Nanobody designs against a Roseburia inulinivorans WXG100 protein

The target was a WXG100 family type VII secretion target from Roseburia inulinivorans, possibly a single domain of that protein. Its site was a helical surface where aromatic and aliphatic side chains lay among many acidic ones.

Target sequence: MGHEEFKLNTDAIANVEVSVQKLVDQLENLKKNVDDYKANMLKDWVGEGRNEFEKTYNIISRKFTDQIDCAWDLYEELITAHEAYIQTDVDLAKTEEGVTKY

Starting nanobody, 117 residues: EVQLVESGGGLVQPGGSLRLSCAASGGGYFYREDGWFRQAPGKEREFVAAIITYRGETAYADSVKGRFTISADNSKNTAYLQMNSLKPEDTAVYYCAKKRAGGNYDWGQGTLVTVSS

This is the structural model for those sequences.
Amino acid sequence: MGHEEFKLNTDAIANVEVSVQKLVDQLENLKKNVDDYKANMLKDWVGEGRNEFEKTYNIISRKFTDQIDCAWDLYEELITAHEAYIQTDVDLAKTEEGVTKY
Amino acid sequence: EVQLVESGGGLVQPGGSLRLSCAASGGGYFYREDGWFRQAPGKEREFVAAIITYRGETAYADSVKGRFTISADNSKNTAYLQMNSLKPEDTAVYYCAKKRAGGNYDWGQGTLVTVSS
Repeated sequence: MGHEEFKLNTDAIANVEVSVQKLVDQLENLKKNVDDYKANMLKDWVGEGRNEFEKTYNIISRKFTDQIDCAWDLYEELITAHEAYIQTDVDLAKTEEGVTKY
Repeated sequence: EVQLVESGGGLVQPGGSLRLSCAASGGGYFYREDGWFRQAPGKEREFVAAIITYRGETAYADSVKGRFTISADNSKNTAYLQMNSLKPEDTAVYYCAKKRAGGNYDWGQGTLVTVSS
């Protein structure tokens, strides 16, 4: 793999990492906002339907958490792949350094 | 290079309160879990508290349950430890730890908390 192709691929991996990091951050902020909204609604709620609302919310919140877990797992896989790609380039450089000049 | 910087330590009387902060500076790492540990003179470092904010999951050592509260603001890469009803036994250097992708922890330098009359 040529140096220009390595740099382009490394830059592309890094750009995807930034995008996934933003996705995770946005999902966590959205979940926090929804959790805050639920807390404000339940704080003063008196009457029928409160328990059913909270039960439905807990189902939605659990699904939301699962999506954030998936996004985090993707981010961690990207980091691992990026490190592996870099290690391949280092291994190639060490092979060239081992060549005897004579 | 990432550095974790604790702040908020100091001298406080028994029954008092302190709030510790841990901020990440530098670049590159995005953290999934925040934690606090402490080490008293002559003792091994021990777990105090941990949080994964989006799961709503916290954990506390039995010795601090009901007195300490961990929280985090991931948009600021900052974790907090609210310590109430402090006892002389809480005297220690408090370290923050943040778990990054790949399962490795970054550690702070520590902040001293002294509980004495």

Numbering runs sequentially along each chain, without an antibody scheme. The site spanned two helical stretches of the target, Glu17 to Asn29 and Thr65 to Ile79. All structures and binding effects here were predicted by computation, and none was measured. A script chose the changes, always in the nanobody, and each design was made from and compared with the best so far, called the working design.

The first design carried Phe30→Leu/Tyr54→Asp/Ala101→His. In CDR1, Phe30 had rested against target Gln21, Val24, Asp25, Trp72 and Tyr75. In CDR2, Tyr54 had contacted target Glu28, Thr65, Ile68 and Trp72 and hydrogen-bonded to Asp69, while Ala101 in CDR3 had touched target Tyr75 and Glu76. Predicted affinity was far lower, and no reliable pose emerged. An aspartate among acidic target residues may have been repelled, though the other changes could also have contributed.

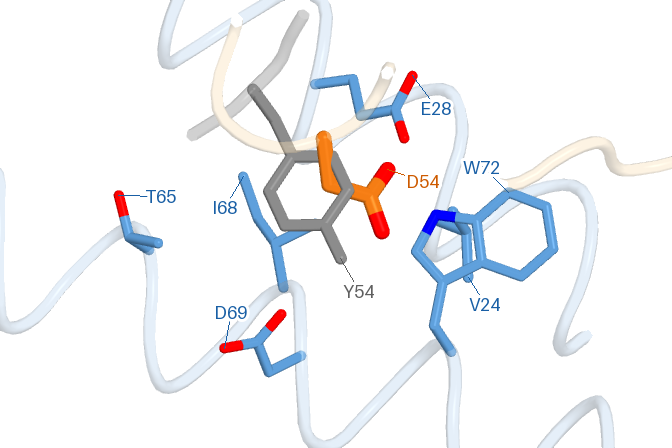
Tyr54→Asp on the earlier pose near target Glu28, Asp69 and Trp72, with the old side chain gray, the new one orange and target residues blue. These views use one predicted model apiece and draw its polar contacts as dashes; only those that persist from model to model count as bonds in the text.

Phe30→Glu/Arg55→Leu/Gly102→Thr replaced the ring beside target Trp72 and Tyr75, a CDR2 arginine salt-bridged to target Asp69, and a CDR3 glycine that grazed target Glu76. The modelled interface deteriorated severely, leaving the nanobody's position uncertain. Adding a negative charge and removing a positive one probably suited this acidic surface poorly.

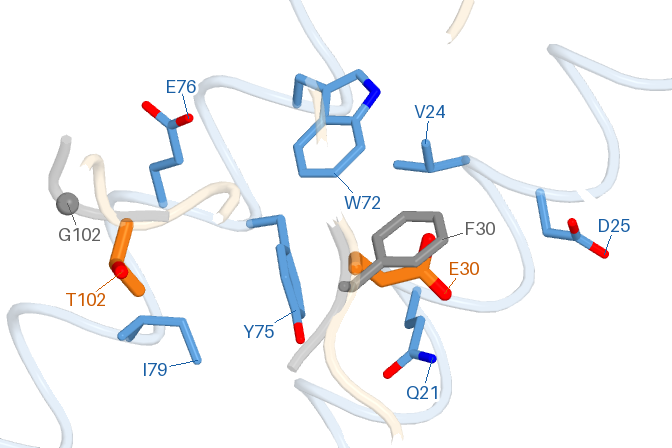
Phe30→Glu/Gly102→Thr on the earlier pose, with target Asp25, Trp72 and Glu76.

Next came Arg32→Lys/Arg100→Met. Arg32 in CDR1 had lain against target Trp72 and formed salt bridges with Asp69, Asp73 and Glu76, whereas Arg100 in CDR3 had no consistent contact. The pair was expected to reduce affinity greatly, and gave no dependable pose. Lysine kept the charge at 32 but methionine removed it at 100, perhaps weakening the overall attraction to the target.

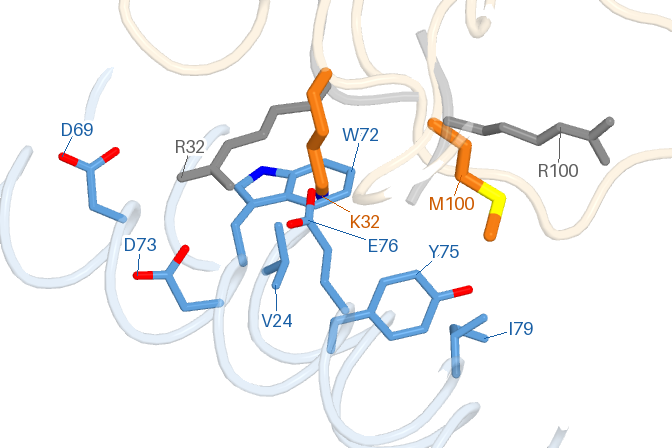
Arg32→Lys/Arg100→Met on the earlier pose, with target Asp69, Asp73 and Glu76.

Arg100→Met/Gly102→Ser altered two CDR3 residues whose only contact had been the glycine's brush with target Glu76. Predicted affinity was much lower, with no convincing placement. The old contacts did not explain this, but the recurrence of Met100 suggested a role for the arginine's charge or its effect on loop shape.

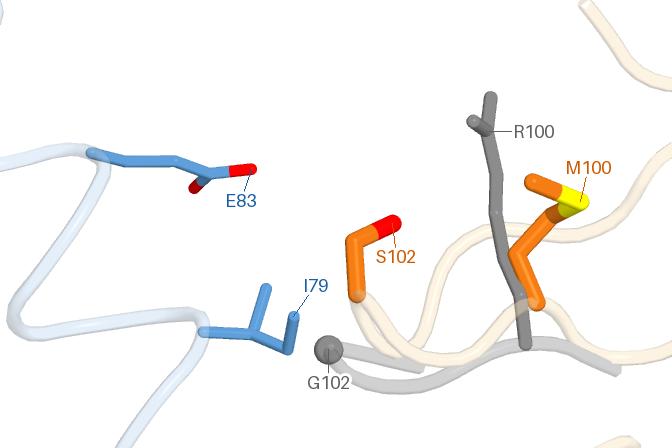
Arg100→Met/Gly102→Ser on the earlier pose, with target Ile79 and Glu83.

Phe30→Leu/Arg32→Ile put aliphatic side chains in place of two CDR1 residues that had both touched target Trp72. The modelled interface deteriorated sharply and the pose became unreliable. Isoleucine could not pair with target carboxylates as arginine had, a plausible cost, although the effect of Leu30 was not separable.

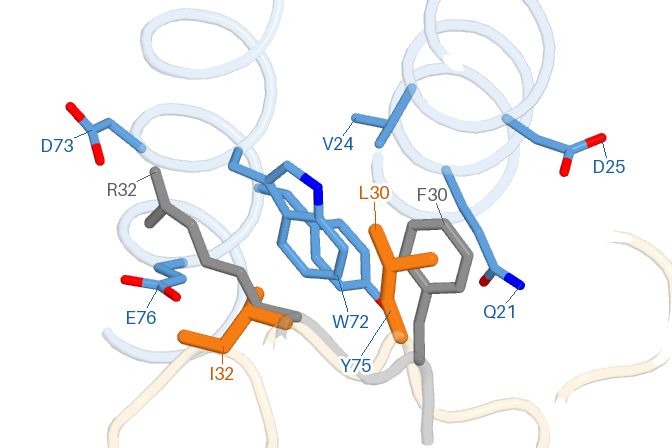
Phe30→Leu/Arg32→Ile on the earlier pose, with target Trp72, Asp73 and Tyr75.

In Tyr31→Leu/Arg32→Tyr, the outgoing CDR1 tyrosine had only skimmed target Trp72, while the arginine had held its salt bridges. A large reduction in affinity was expected, and the model settled on no clear pose. Tyrosine can donate a hydrogen bond, but probably could not stand in for a cation among clustered acids.

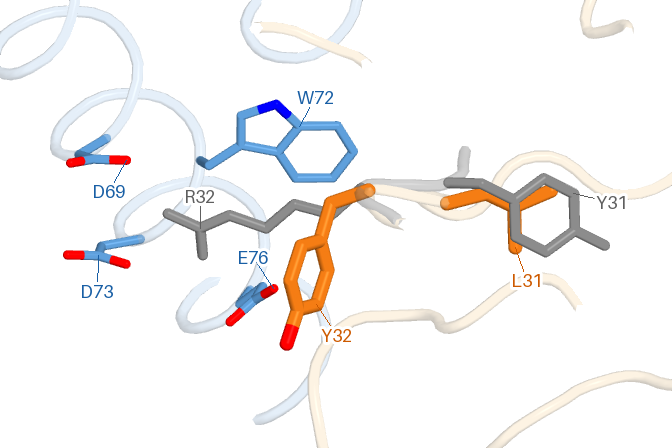
Tyr31→Leu/Arg32→Tyr on the earlier pose, with target Asp69, Trp72 and Glu76.

Tyr31→Phe/Arg32→Trp/Tyr54→His changed the same CDR1 pair along with the CDR2 tyrosine, all neighbours of target Trp72. Predicted affinity was far lower, and the docking was uncertain. Tryptophan brought bulk without charge, and the shorter histidine may not have reproduced the tyrosine's hydrogen bond to target Asp69.

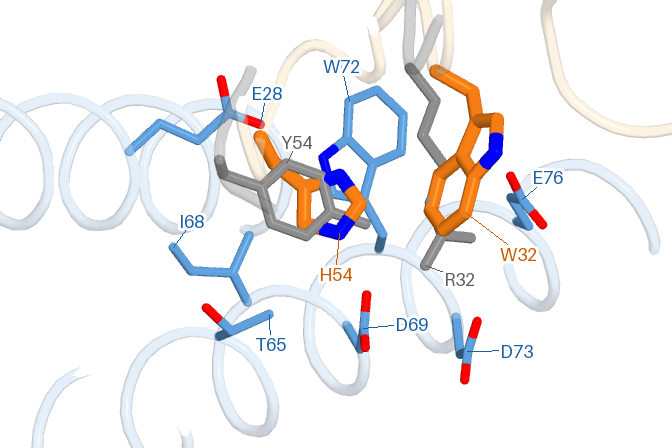
Arg32→Trp/Tyr54→His on the earlier pose, with target Glu28, Asp69 and Trp72.

Arg32→Ile/Gly102→Lys removed the charge facing target Asp69, Asp73 and Glu76 and added one at the glycine near Glu76. The modelled interface deteriorated, less steeply than in the preceding designs, but still lacked a trustworthy pose. Preserving net charge may have softened the loss without replacing well-placed salt bridges.

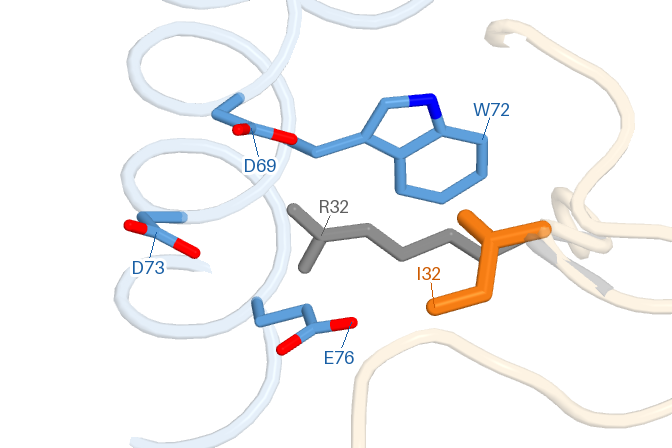
Arg32→Ile on the earlier pose, with target Asp69, Asp73 and Glu76.

Phe30→Arg/Arg55→His exchanged the ring near target Val24 and Tyr75 and the arginine that had touched target Thr65 and paired with Asp69. This was expected to reduce affinity substantially, and no firm pose was found. A charged group may have fitted the nonpolar patch badly, while histidine, mostly neutral, was an unlikely salt-bridge partner.

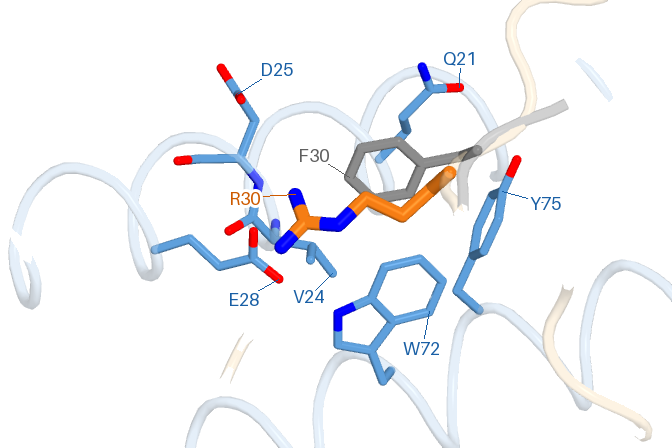
Phe30→Arg on the earlier pose, with target Val24, Trp72 and Tyr75.

Arg32→Met/Ala101→His replaced the arginine at the target's acidic cluster and the alanine against target Tyr75 and Glu76. Predicted affinity was much lower, without a credible pose. Methionine offered length but no charge, and histidine may have crowded the alanine's space.

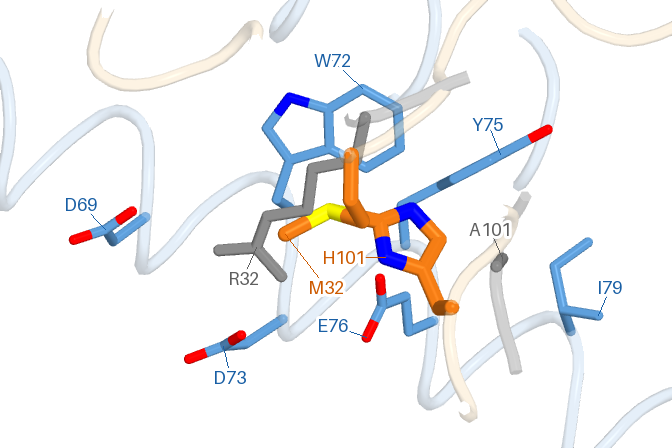
Arg32→Met/Ala101→His on the earlier pose, with target Asp73, Tyr75 and Glu76.

Phe30→Tyr/Arg32→Tyr/Thr53→Asn involved both CDR1 residues packed against target Trp72, plus a CDR2 threonine with no lasting contact. The modelled interface deteriorated greatly, and the binding position was unresolved. Like the other designs with a neutral residue at 32, it may have suffered from losing the charge there. The starting nanobody remained the working design.

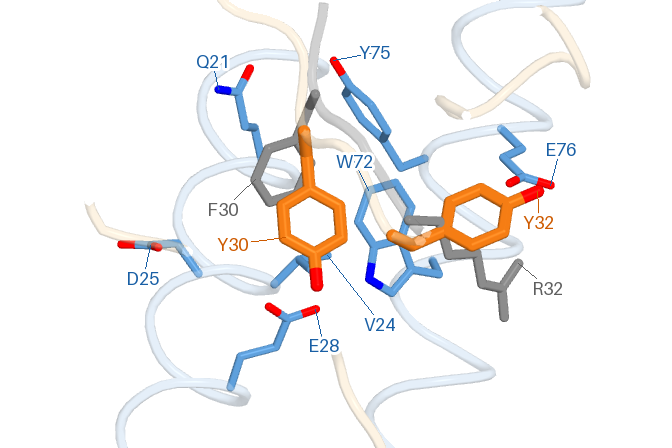
Phe30→Tyr/Arg32→Tyr on the earlier pose, with target Asp25, Trp72 and Glu76.

Ala101→Gly/Gly102→Ser removed the methyl group beside target Tyr75 and Glu76 and added a hydroxyl-bearing side chain where glycine had grazed Glu76. Predicted affinity was higher, and this became the working design. The pose shifted: the Gly101 backbone hydrogen-bonded to target Glu76, and Ser102 bonded to target Asp73 and Glu76 through its backbone and to Asp73 through its side chain. Binder Gly28 gained a backbone bond to target Gln21, and Tyr54 gained one through its side chain to target Asp25. Arg32 lost its salt bridges to target Asp73 and Glu76, and Tyr54 its backbone bond to Thr65. Moving the glycine may have let CDR3 turn its backbone toward the acids. Ser102 had fared badly alongside Met100, so context seemed to matter, and neither change earned sole credit.

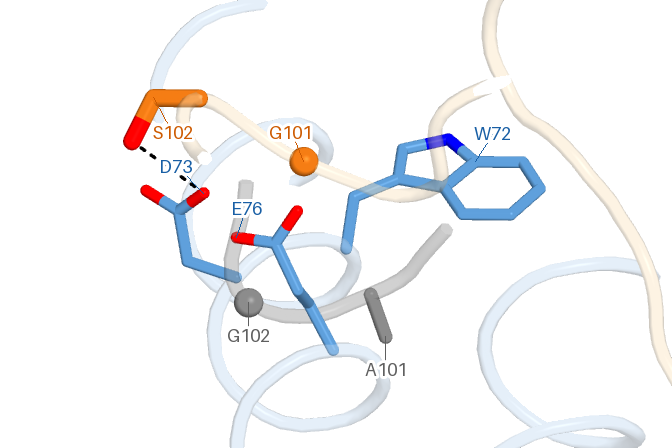
Ala101→Gly/Gly102→Ser, the old binder overlaid on the new pose, with target Trp72, Asp73 and Glu76.

Phe30→Ile/Arg100→Met was built on that design. Phe30 now touched target Gln21, Asp25 and Trp72, with a backbone bond to Tyr75, and Arg100 lay against target Tyr75, Glu76 and Ile79. The modelled interface deteriorated heavily, with no reliable pose. Every Met100 design had now scored poorly, pointing toward the lost arginine without clearing Ile30.

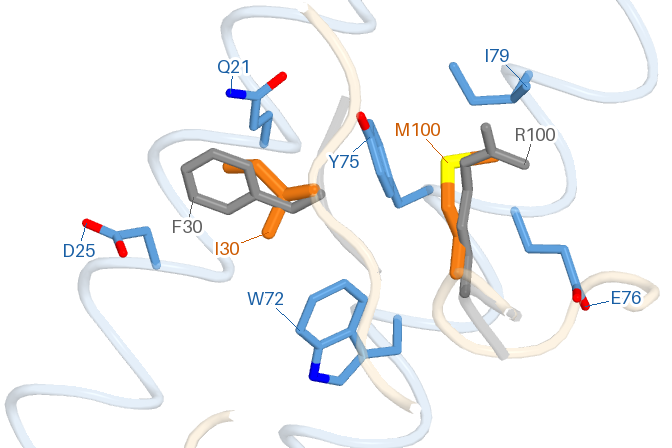
Phe30→Ile/Arg100→Met on the earlier pose, with target Trp72, Tyr75 and Ile79.

Phe30→His/Arg55→His/Arg100→His altered those same positions and Arg55, which now formed salt bridges with target Glu28 and Asp69. Predicted affinity was far lower, and the nanobody could not be placed with confidence. Giving up two positive charges against so acidic a surface was a likely cause.

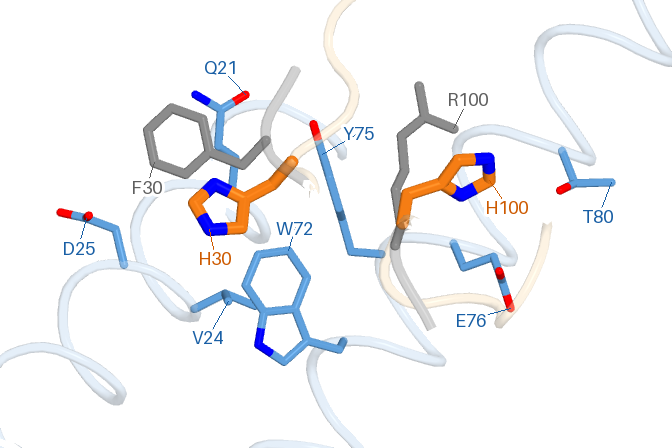
Phe30→His/Arg100→His on the earlier pose, with target Trp72, Tyr75 and Glu76.

Gly28→Ala/Arg100→Tyr/Gly101→Asn replaced the glycines whose backbones bonded to target Gln21 and Glu76, and the arginine along target Tyr75, Glu76 and Ile79. The combination was expected to reduce affinity greatly. Ala28 hardly reached target Gln21, Tyr100 kept only Ile79, and Asn101 touched target Glu76 and hydrogen-bonded to Thr80. Binder Tyr29 gained a bond to target Glu83 and Arg32 regained Asp73, but Ser102 lost its bonds to Asp73 and Gly103 its backbone bond to Glu76. The new contacts apparently did not make up for the disturbed CDR3.

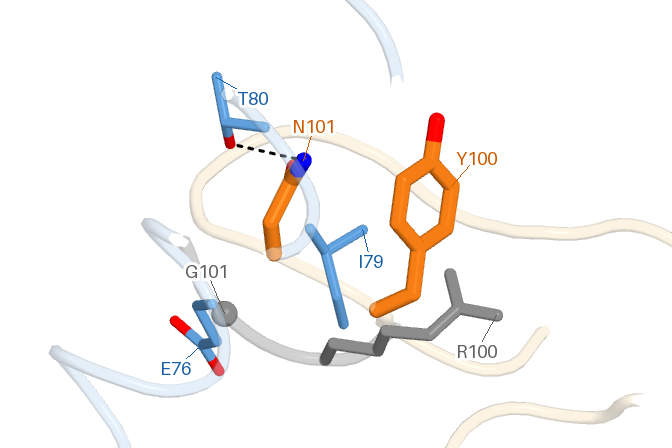
Arg100→Tyr/Gly101→Asn, the old binder overlaid on the new pose, with target Glu76, Ile79 and Thr80.

Tyr29→His/Tyr54→Asn/Gly103→Ala touched all three loops. Tyr29 had leaned on target Ile79, Tyr54 had covered target Asp25, Glu28 and Trp72, and the Gly103 backbone had bonded to target Glu76. The modelled interface deteriorated severely and yielded no dependable pose. Smaller side chains probably sacrificed packing, and alanine may have restricted the CDR3 backbone.

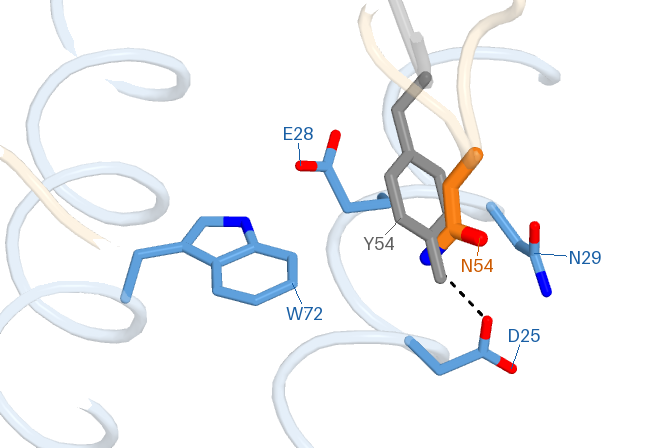
Tyr54→Asn with target Asp25, Glu28 and Trp72.

Tyr54→Ser/Arg100→Lys shortened the residue bonded to target Asp25 and swapped the cation beside target Tyr75 and Ile79. Predicted affinity was lower. In a shifted pose, Ser54 hydrogen-bonded to target Asp69, and Lys100 moved to target Gln21 and Trp72, forming a salt bridge with Asp25. Phe30 left target Gln21 and Trp72 for Glu28 and Asn29, and Gly28 lost its bond to Gln21. Charge was conserved, which suggested that side-chain shape also mattered at one or both positions.

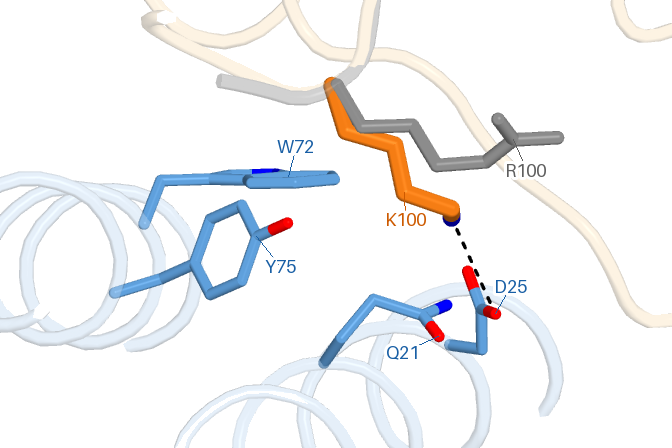
Arg100→Lys, the old binder overlaid on the new pose, with target Gln21, Asp25 and Trp72.

Phe30→Ile/Arg32→Lys/Ile52→Thr replaced the ring against target Gln21, Asp25 and Trp72, the arginine touching target Trp72 and paired with Asp69, and a CDR2 residue without steady contact. The modelled interface improved, making this the working design. Ile30 packed against target Gln21, Val24, Trp72 and Tyr75 and kept the backbone bond to Tyr75. Lys32 preserved the arginine's contacts, and Thr52 stayed clear of the target. The branched isoleucine may have fitted the nonpolar patch better, though no change was isolated. Ile30 and Lys32 had each appeared earlier with Met100, strengthening the suspicion that methionine had been the problem.

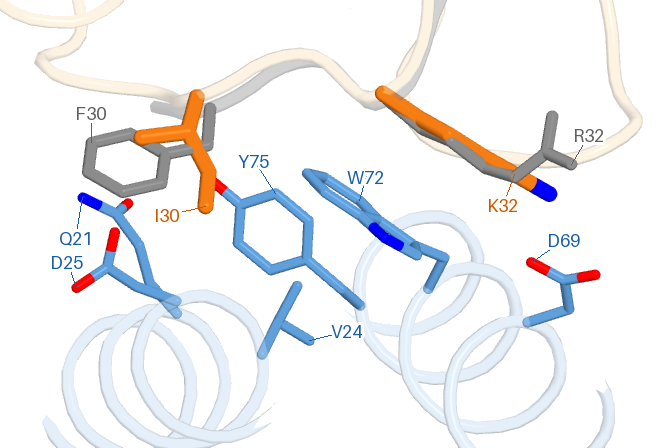
Phe30→Ile/Arg32→Lys with target Val24, Asp69, Trp72 and Tyr75.

That design was the best overall, carrying Phe30→Ile/Arg32→Lys/Ile52→Thr/Ala101→Gly/Gly102→Ser. Its predicted affinity was far higher than the starting nanobody's, although confidence in its interface was only moderate.

Final sequence: EVQLVESGGGLVQPGGSLRLSCAASGGGYIYKEDGWFRQAPGKEREFVAAITTYRGETAYADSVKGRFTISADNSKNTAYLQMNSLKPEDTAVYYCAKKRGSGNYDWGQGTLVTVSS

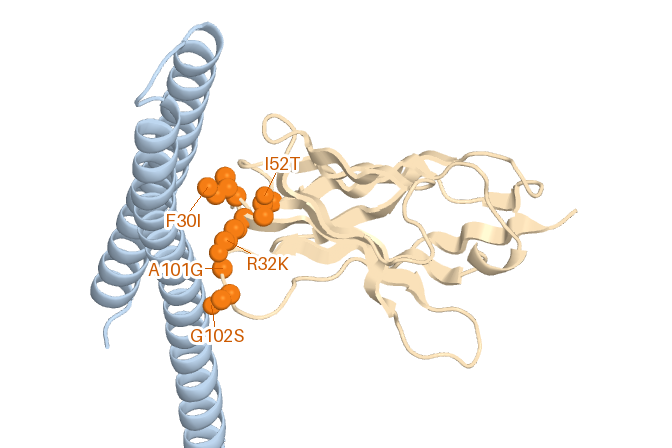
The final complex, with the target pale blue, the binder pale orange and side chains differing from the start as orange spheres.

Because changes always came in groups, preferences at single positions remained inferences. The predictions favored a hydrophobic residue at binder position 30 against target Val24, Trp72 and Tyr75, with isoleucine in the best design, and tyrosine at 54 across target Asp25, Glu28 and Trp72. Around these they favored positive charge: lysine or arginine at 32 for target Asp69, arginine at 55 for Glu28 and Asp69, and arginine at 100 along Tyr75, Glu76 and Ile79. A compact Gly101, Ser102 and Gly103 segment supplied hydrogen bonds to target Asp73 and Glu76, while binder Gly28 and Tyr29 met target Gln21 and Ile79. The predictions disfavored designs that added acids at 30 or 54, neutralized 32, 55 or 100, shrank Tyr54, or put larger side chains at 101.